# Fitting an antibody to a plant RRM domain

A phenylalanine at the very end of the target's chain is the landmark of this site, offering an aromatic ring beside a β-sheet face. The target is an RRM domain-containing protein from rosids, possibly a single domain of it, and the binder is an antibody Fv.

Target sequence: MPPSAPIAAPSSYVPVQNVKDNPPCNTLFIGNLGENINEEELRSLLSAQPGFKQMKILRQERHTVCFIEFEDVNSATNVHHNLQGAVIPSSGSVGMRIQYPF

Starting design: VH: QVQLVQSGAEVKKPGSSVKVSCEASGVSLNNGAISWVRQAPGQGLEWMGGILPVLDTTNYAQKFQGRVTITADGLTSTVYMELSRLRSEDTAVYFCARKPVTEGELIPGFDIWGQGTMVTVSA VL: DIQMTQSPSSLSASVGDRVTITCRASQSIYSYLNWYQQKPGKAPSLLIFSASSLHSGVPSRFSGSGSGTDFTLTISSLQPEDFATYYCQQGMNEPYTFGQGTKVEIK

Structure prediction before any mutation:
Amino acid sequence: MPPSAPIAAPSSYVPVQNVKDNPPCNTLFIGNLGENINEEELRSLLSAQPGFKQMKILRQERHTVCFIEFEDVNSATNVHHNLQGAVIPSSGSVGMRIQYPF
Amino acid sequence: QVQLVQSGAEVKKPGSSVKVSCEASGVSLNNGAISWVRQAPGQGLEWMGGILPVLDTTNYAQKFQGRVTITADGLTSTVYMELSRLRSEDTAVYFCARKPVTEGELIPGFDIWGQGTMVTVSA
Amino acid sequence: DIQMTQSPSSLSASVGDRVTITCRASQSIYSYLNWYQQKPGKAPSLLIFSASSLHSGVPSRFSGSGSGTDFTLTISSLQPEDFATYYCQQGMNEPYTFGQGTKVEIK
Repeated sequence: MPPSAPIAAPSSYVPVQNVKDNPPCNTLFIGNLGENINEEELRSLLSAQPGFKQMKILRQERHTVCFIEFEDVNSATNVHHNLQGAVIPSSGSVGMRIQYPF
Repeated sequence: QVQLVQSGAEVKKPGSSVKVSCEASGVSLNNGAISWVRQAPGQGLEWMGGILPVLDTTNYAQKFQGRVTITADGLTSTVYMELSRLRSEDTAVYFCARKPVTEGELIPGFDIWGQGTMVTVSA
Repeated sequence: DIQMTQSPSSLSASVGDRVTITCRASQSIYSYLNWYQQKPGKAPSLLIFSASSLHSGVPSRFSGSGSGTDFTLTISSLQPEDFATYYCQQGMNEPYTFGQGTKVEIK
């Protein structure tokens, strides 16, 4: 039985309340990333998701955000559901806010 | 300060195509999605589709799938909407509008609109 | 498609009146509803997003309420510059649909 890898999986989950969102599509926006988020850690997690096509990480003044495209809507919807509120270790104790950008 | 400036009015014949431009200033095209919304004379608003320029990915209303093409040019900070096989029912004012990212959160409303471009389709 | 039905289609009111416009969705849209104001010959402008969030720069006489299927835009004291057509818009499912509009005329 292979050992469980401590990999690009989230360290925990935090409920995300009052998500203001758009309908499902093949693209995601990710916000609520900690000020000190490690871009390689984020990229490792997201690029490993099934159906991953491309992503861009944008550093803004006090925020880091991410836009991701998947091959299809189902792939994006799975990530939207499965990683909602996920805490990335370098993000501290904040959970990702995942929204559809359209 | 933040503006979307559209190209001028157009008169087109049925069966032709029109391409309307929407130039952004005071804001990066990478900062959210740009949509196209039209309004026929005396009527309400109809969403056509949008583009997320940072990823060059589009999303079209099914009604317009196959007739509308939305593209972005990051060098000129301009988004384009092309509508093909025009009919008289396509006579409308065409607006571009954006959904912004503000303080790390996507705001799900169109906060900035272009001034509109009248497209008239007549034989 | 989610149908958005506004009521009334038009109204006339006096300066200082409290004006209420309603919007009903054909299915629950939770709080994913926006309100826009459009003056003749102009682009729409955002008033309210997410049912009750007042957009920056919008006068406090505008307020929004509701959730689920029933939503209300209120103008607490109508001003002459509020002559316009008002649209609700659901932001939950594509295609984003707008209400048919409510024309507000000042007596």

All structures and binding outcomes here are computed predictions, not measurements. Numbering runs sequentially along each chain. Binder residues carry VH or VL, and the others belong to the target. Each variant is compared with its parent, the best design so far.

## 1. VH G32P and VL G91K

VH Gly32 grazes Phe67, and VL Gly91 lies lightly against Asn22 and Pro23. What comes of replacing these glycines with proline and lysine?

Predicted affinity rises, and this variant becomes the parent. VH Pro32 has no lasting contact, and VL Lys91 just brushes Pro23 and Phe102. Nearby, VH Lys99 gains a hydrogen bond to the Pro101 backbone. The benefit may be indirect, and neither edit can claim it alone.

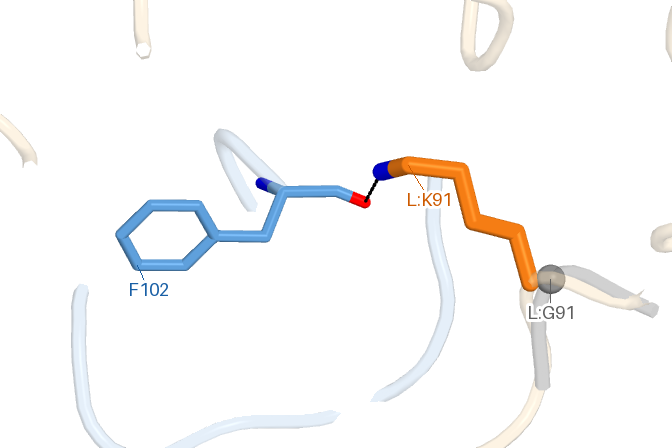
VL G91K near Phe102, with the old binder laid onto the new pose, the old side chain gray, the new one orange and target residues blue. Only one of the repeated predictions is pictured each time, with dashes for its possible hydrogen bonds; some don't hold up in repeat predictions, and the text doesn't count them.

## 2. VH L55Q and VH T102L

VH Leu55 rests against Gln54, Met55 and Phe67, with a backbone hydrogen bond to Gln54. VH Thr102 skims Phe29 and Gln99. Can they trade polar and nonpolar roles?

Predicted affinity falls sharply. VH Gln55 keeps only Phe67, and VH Leu102 finds no stable partner. An amide probably covers this strand surface less well than leucine does.

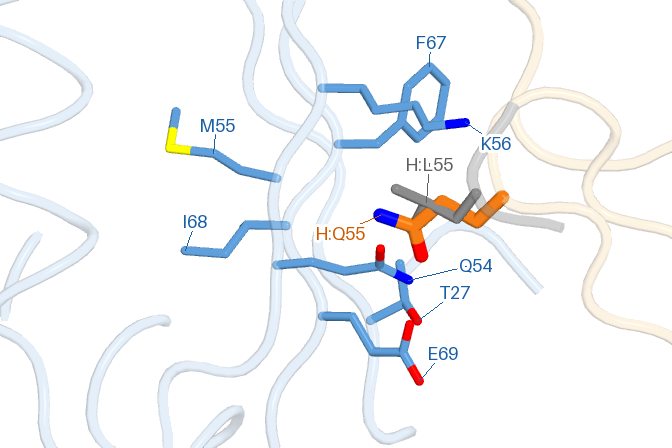
VH L55Q beside Gln54, Met55, Lys56 and Phe67.

## 3. VH L52Y and VL K91E

VH Leu52 touches Phe67 and Phe102, while VL Lys91 brushes Pro23 and Phe102. How do an added aromatic ring and a reversed charge fare?

The pair is predicted to be strongly deleterious. The complex cannot be placed reliably, so no contacts explain the result. One guess is that glutamate is repelled by the target's terminal carboxylate on Phe102.

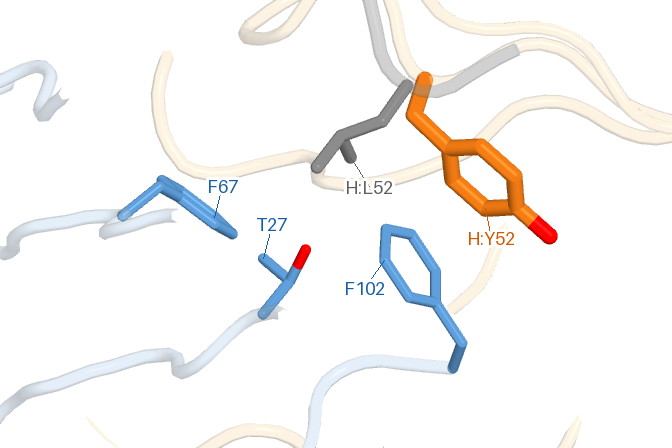
VH L52Y with Thr27, Phe67 and Phe102.

## 4. VH L106Y and VL Y32R

In this parent, VH Leu106 contacts Gln99, and VL Tyr32 lies against Asn22 and Pro23. What if the first gains a ring and the second swaps its ring for a charge?

Predicted affinity falls. VH Tyr106 reaches Asn22 and Gln99, but VL Arg32 only skims the loop from Asp21 to Pro24. Losing a flat surface against Pro23 may be part of the cost.

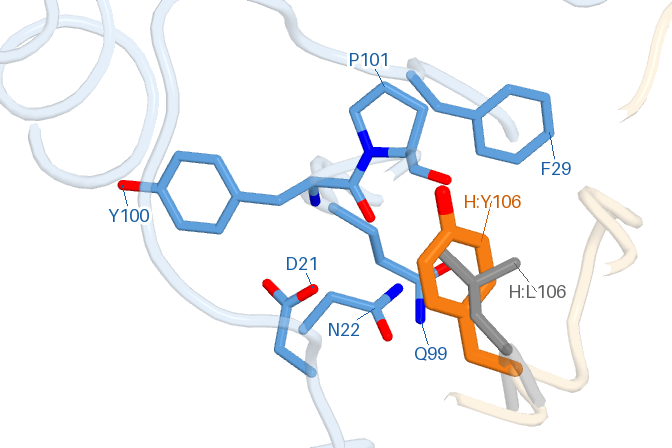
VH L106Y near Asn22, Phe29, Gln99 and Pro101.

## 5. VH G104V and VL Y32D

VH Gly104 makes a backbone hydrogen bond to Gln99, and VL Tyr32 covers Asn22 and Pro23. Would valine and aspartate suit these places?

Together they are predicted to be harmful. VH Val104 loses the hydrogen bond, and VL Asp32 merely grazes Lys20. Glycine may permit a backbone shape that branched valine resists, and aspartate offers little packing surface.

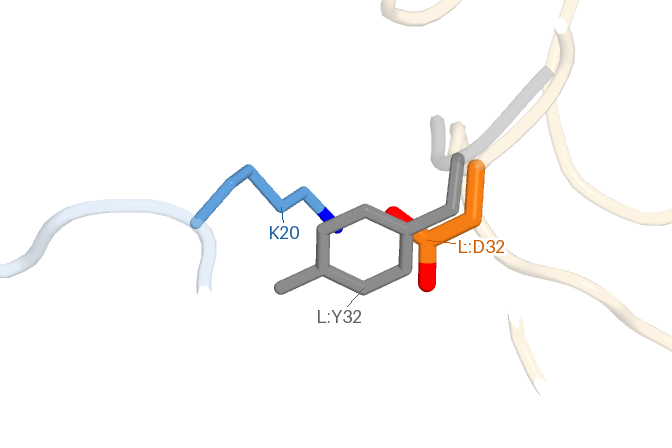
VL Y32D near Lys20, with the old binder laid onto the new pose.

## 6. VH V101L and VH P108I

VH Val101 meets Phe29, Phe67 and Pro101, while VH Pro108 lightly touches Asn22. How does CDR-H3 respond to larger aliphatic residues?

The combination is predicted to be beneficial and becomes the parent. VH Leu101 keeps Phe67 and Pro101, and VH Ile108 has no persistent contact. The gains lie next door: VH Leu106 adds a backbone hydrogen bond to Asn22 and contact with Pro101, and VH Ile107 reaches Lys20. Removing proline's constraint may let the loop settle differently.

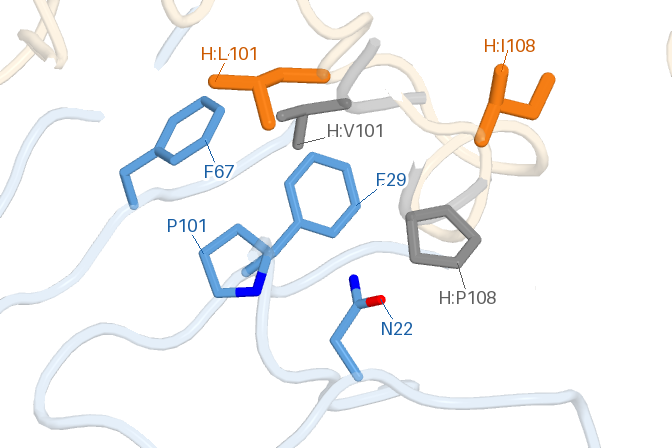
VH V101L and VH P108I with Asn22, Phe29, Phe67 and Pro101.

## 7. VH A33K and VH L55P

VH Ala33 grazes Phe102, and VH Leu55 holds Gln54, Met55 and Phe67. What do lysine and proline bring?

Predicted affinity falls. VH Lys33 lies against Phe102, but VH Pro55 retains only Gln54 and loses the backbone hydrogen bond to it. VH Val54 also leaves Leu58 and Phe67. Proline, with its constrained backbone and no amide hydrogen, likely unsettles CDR-H2.

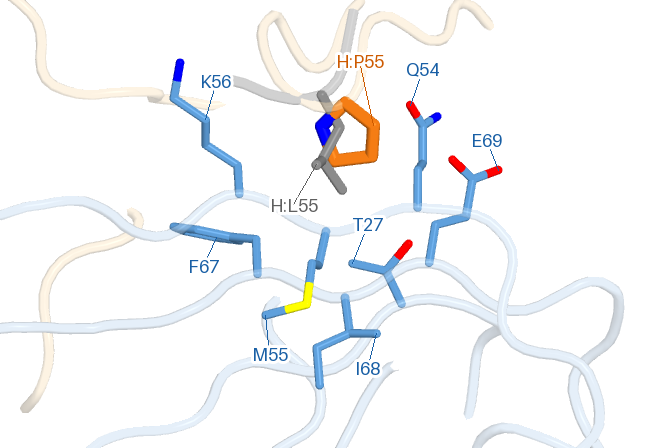
VH L55P beside Gln54, Met55, Lys56 and Phe67.

## 8. VH P32G and VH L101V

VH Pro32 makes no lasting contact, and VH Leu101 touches Phe67 and Pro101. What happens when both return to their starting residues?

The double reversal is predicted to be helpful, giving a new parent that retains VL G91K and VH P108I. VH Gly32 stays clear of the target, and VH Val101 keeps just Phe67, so the contacts do not explain the gain. An edit that arrives in a successful pair need not be useful itself.

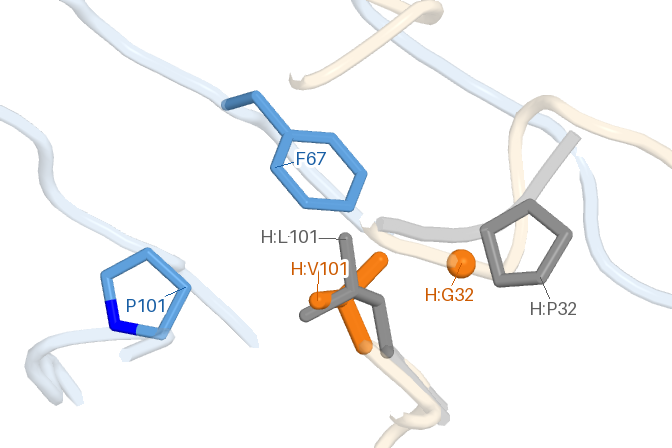
VH L101V and VH P32G, shown with Phe67 and Pro101.

## 9. VH L52I and VL Y32P

VH Leu52 sits against Phe67 and Phe102, and VL Tyr32 against Asn22 and Pro23. Can isoleucine and proline stand in?

Predicted affinity falls. VH Ile52 keeps both phenylalanines and adds Pro101, whereas VL Pro32 loses touch with the target and VL Met92 leaves Pro23. The VL side looks the likelier source of the loss.

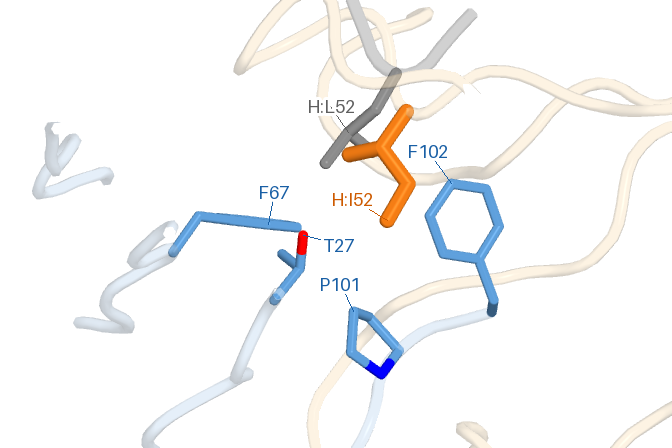
VH L52I among Thr27, Phe67, Pro101 and Phe102.

## 10. VH L52D and VH I107F

VH Leu52 bridges Phe67 and Phe102, and VH Ile107 contacts Lys20 and Asp21. What follows from a charge at the first and a ring at the second?

This pairing is predicted to be deleterious. VH Phe107 adds Asn22, but VH Asp52 gives up Phe67. Placing a carboxylate among aromatic rings probably costs more than the added contact returns.

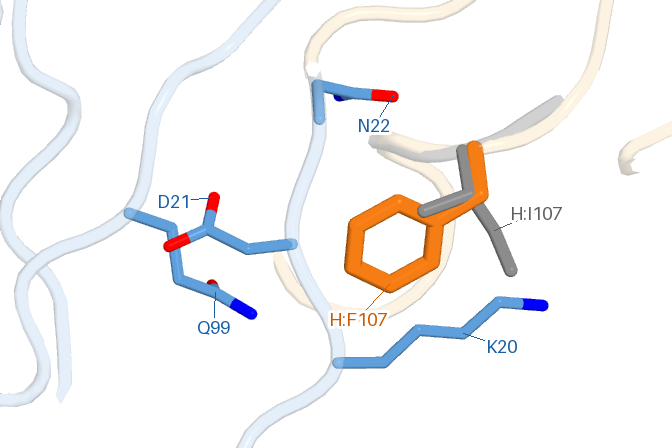
VH I107F near Lys20, Asp21, Asn22 and Gln99.

## 11. VH L52F and VH T57I

VH Leu52 again starts against Phe67 and Phe102, while VH Thr57 skims Gln54 and Glu69. How does a bulkier, more hydrophobic CDR-H2 do?

The edits are predicted to be neutral, and the parent stays. VH Phe52 keeps both aromatic partners, and VH Ile57 leans on Glu69. A ring seems to fit at VH 52, so size alone is unlikely to explain variant 3.

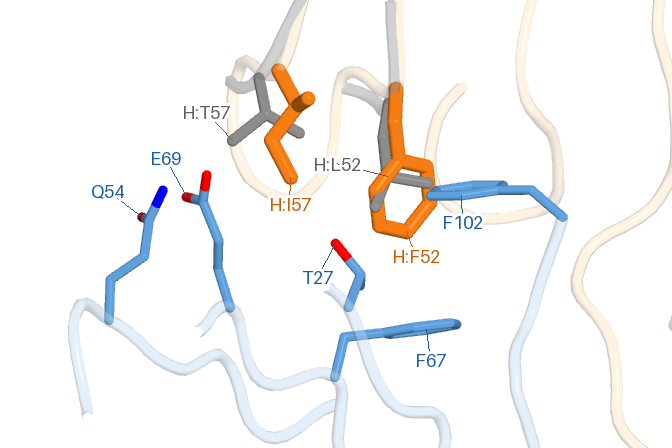
VH L52F and VH T57I with Gln54, Phe67, Glu69 and Phe102.

## 12. VH V54W and VH L106W

VH Val54 touches Lys56, Leu58 and Phe67. VH Leu106 touches Phe29, Gln99 and Pro101, with a backbone hydrogen bond to Asn22. What does tryptophan do in both places?

Predicted affinity falls steeply. Both tryptophans keep the old partners, but VH Asn31 loses its hydrogen bond to Gln60, VH Leu55 leaves Met55, and VH Glu103 leaves Gly31. The bulk may push neighbouring residues away.

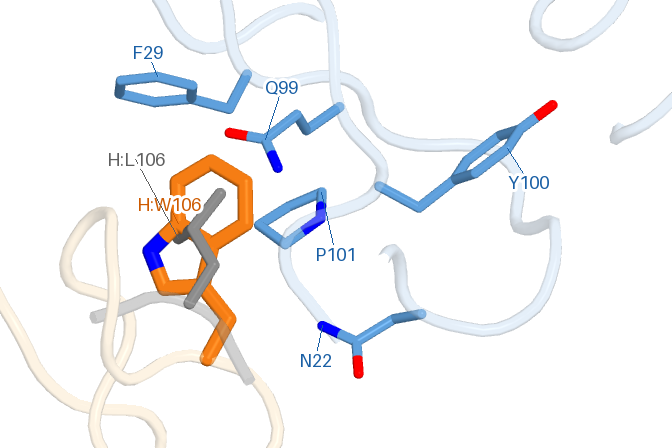
VH L106W beside Asn22, Phe29, Gln99 and Pro101.

## 13. VH L106N and VL Y32P

VH Leu106 spans Phe29, Gln99 and Pro101, and VL Tyr32 covers Asn22 and Pro23. How do asparagine and proline compare?

They are predicted to be harmful. VH Asn106 gains a hydrogen bond to Gln99 but releases Phe29 and Pro101, and VH Glu103 loses its salt bridge with Arg97. VL Pro32 again makes no stable contact. The new bond apparently cannot repay the lost packing.

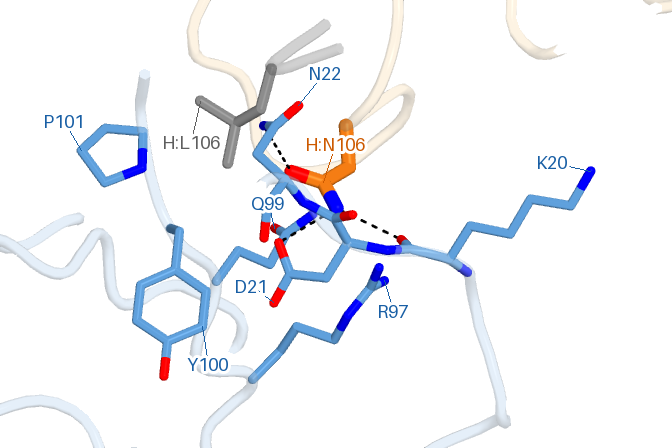
VH L106N near Asn22, Arg97, Gln99 and Pro101.

## 14. VH L106D and VL H55L

VH Leu106 lies on Phe29, Gln99 and Pro101, whereas VL His55 has no regular target partner. What is the effect of aspartate and leucine?

Predicted affinity falls. VH Asp106 keeps Pro101 and the backbone bond to Asn22, but loses Phe29 and Gln99 and sits near the like-charged Asp21. Since VL Leu55 stays off the target, repulsion and reduced packing at VH 106 are the likelier causes.

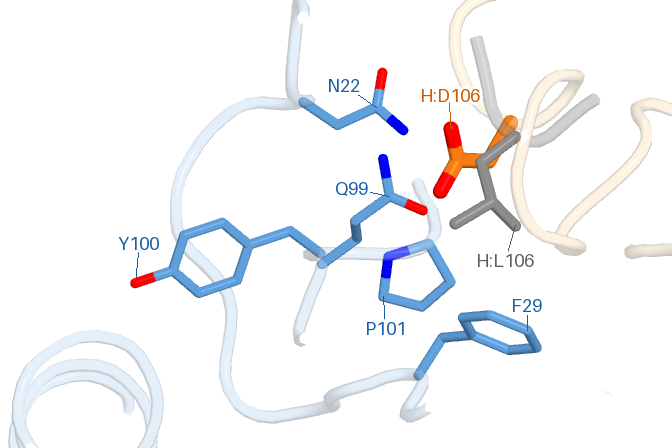
VH L106D with Asn22, Phe29, Gln99 and Pro101.

## 15. VH T102Y and VL Y96E

VH Thr102 brushes Phe29 and Gln60, and VL Tyr96 brushes Phe102. What if one gains a tyrosine as the other gives one up?

The exchange is predicted to be deleterious. VH Tyr102 spreads over Phe29, Leu58, Gln60, Val65 and Phe67, but VL Glu96 makes no lasting contact, and the hydrogen bonds from VH Asn31 to Gln60 and VH Lys99 to Pro101 disappear. An acid near the target's terminus may be unwelcome, or the new ring may displace its neighbours.

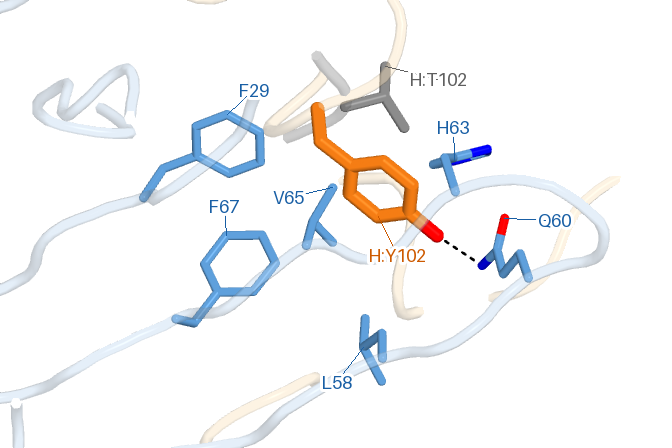
VH T102Y with Phe29, Leu58, Gln60, Val65 and Phe67.

## 16. VH A33M and VH L55N

VH Ala33 touches Phe102. VH Leu55 covers Gln54, Met55, Lys56 and Phe67, with its backbone bonded to Gln54. Can methionine and asparagine do these jobs?

Predicted affinity falls. VH Met33 keeps Phe102, while VH Asn55 preserves the hydrogen bond but contacts only Gln54. The backbone bond seems insufficient without leucine's nonpolar surface.

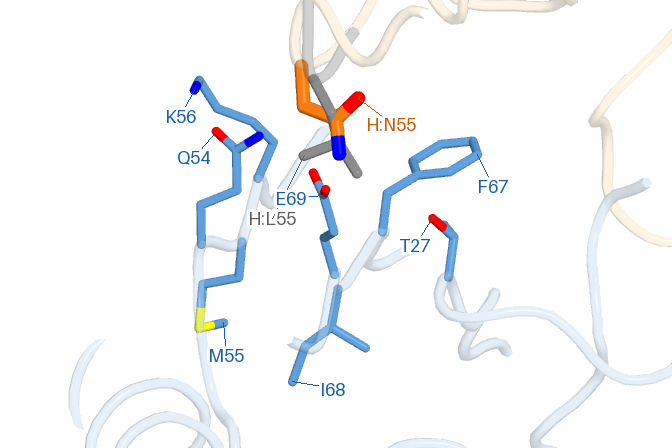
VH L55N beside Gln54, Met55, Lys56 and Phe67.

## 17. VH N30V and VH L55S

VH Asn30 grazes Leu58 and Phe67, and VH Leu55 holds Phe67 and the strand from Gln54 to Lys56. How do valine and serine fare?

The variant is predicted to be harmful. VH Val30 settles against Leu58, but VH Ser55 only skims Gln54 and Lys56 and loses the backbone bond. Serine is probably too small and polar to cover this patch.

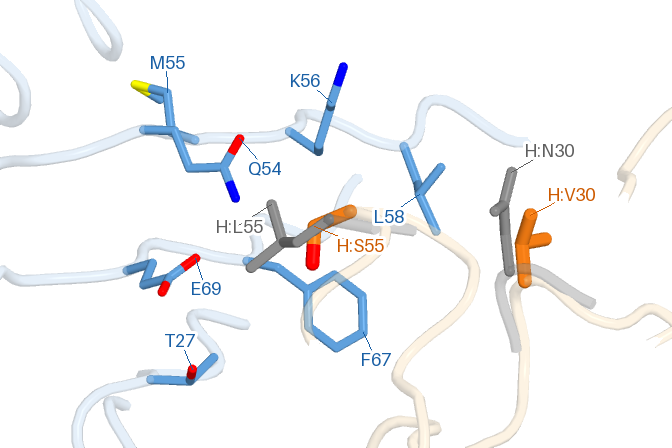
VH L55S and VH N30V with Gln54, Lys56, Leu58 and Phe67.

## What this target wants

The best design is variant 8, which differs from the start only by VL G91K and VH P108I. Its predicted affinity is far higher, and its interface is modelled with confidence.

Final design: VH: QVQLVQSGAEVKKPGSSVKVSCEASGVSLNNGAISWVRQAPGQGLEWMGGILPVLDTTNYAQKFQGRVTITADGLTSTVYMELSRLRSEDTAVYFCARKPVTEGELIIGFDIWGQGTMVTVSA VL: DIQMTQSPSSLSASVGDRVTITCRASQSIYSYLNWYQQKPGKAPSLLIFSASSLHSGVPSRFSGSGSGTDFTLTISSLQPEDFATYYCQQKMNEPYTFGQGTKVEIK

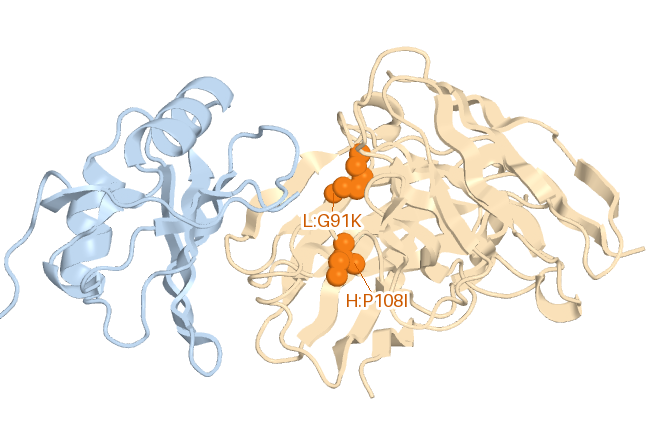
The final complex, with the target pale blue, the binder pale orange and the side chains that differ from the start as orange spheres.

The predictions favor moderately sized hydrophobic side chains on the sheet: VH Leu55 along Gln54 to Lys56, VH Val54 over Leu58, VH Val101 on Phe67, and VH Leu106 across Phe29, Gln99 and Pro101. VH 52 suits leucine, or apparently phenylalanine, between Phe67 and Phe102. On the loop from Lys20 to Pro23, they favor VL Tyr32, supported by VH Ile107 and VL Met92.

Polar anchors surround this core. VL Lys91 and VH Lys99 hydrogen-bond to the backbones of Phe102 and Pro101, VH Glu103 pairs with Arg97, and VH Asn31 bonds to Gln60. VH Ile108 may help indirectly, by shaping CDR-H3.

Because every edit came with a partner, individual effects remain inferences. Still, the predictions argue against polar residues or proline at VH 55, polar or bulky aromatic residues at VH 106, removing VL Tyr32, and new acids near Asp21 or the terminal Phe102.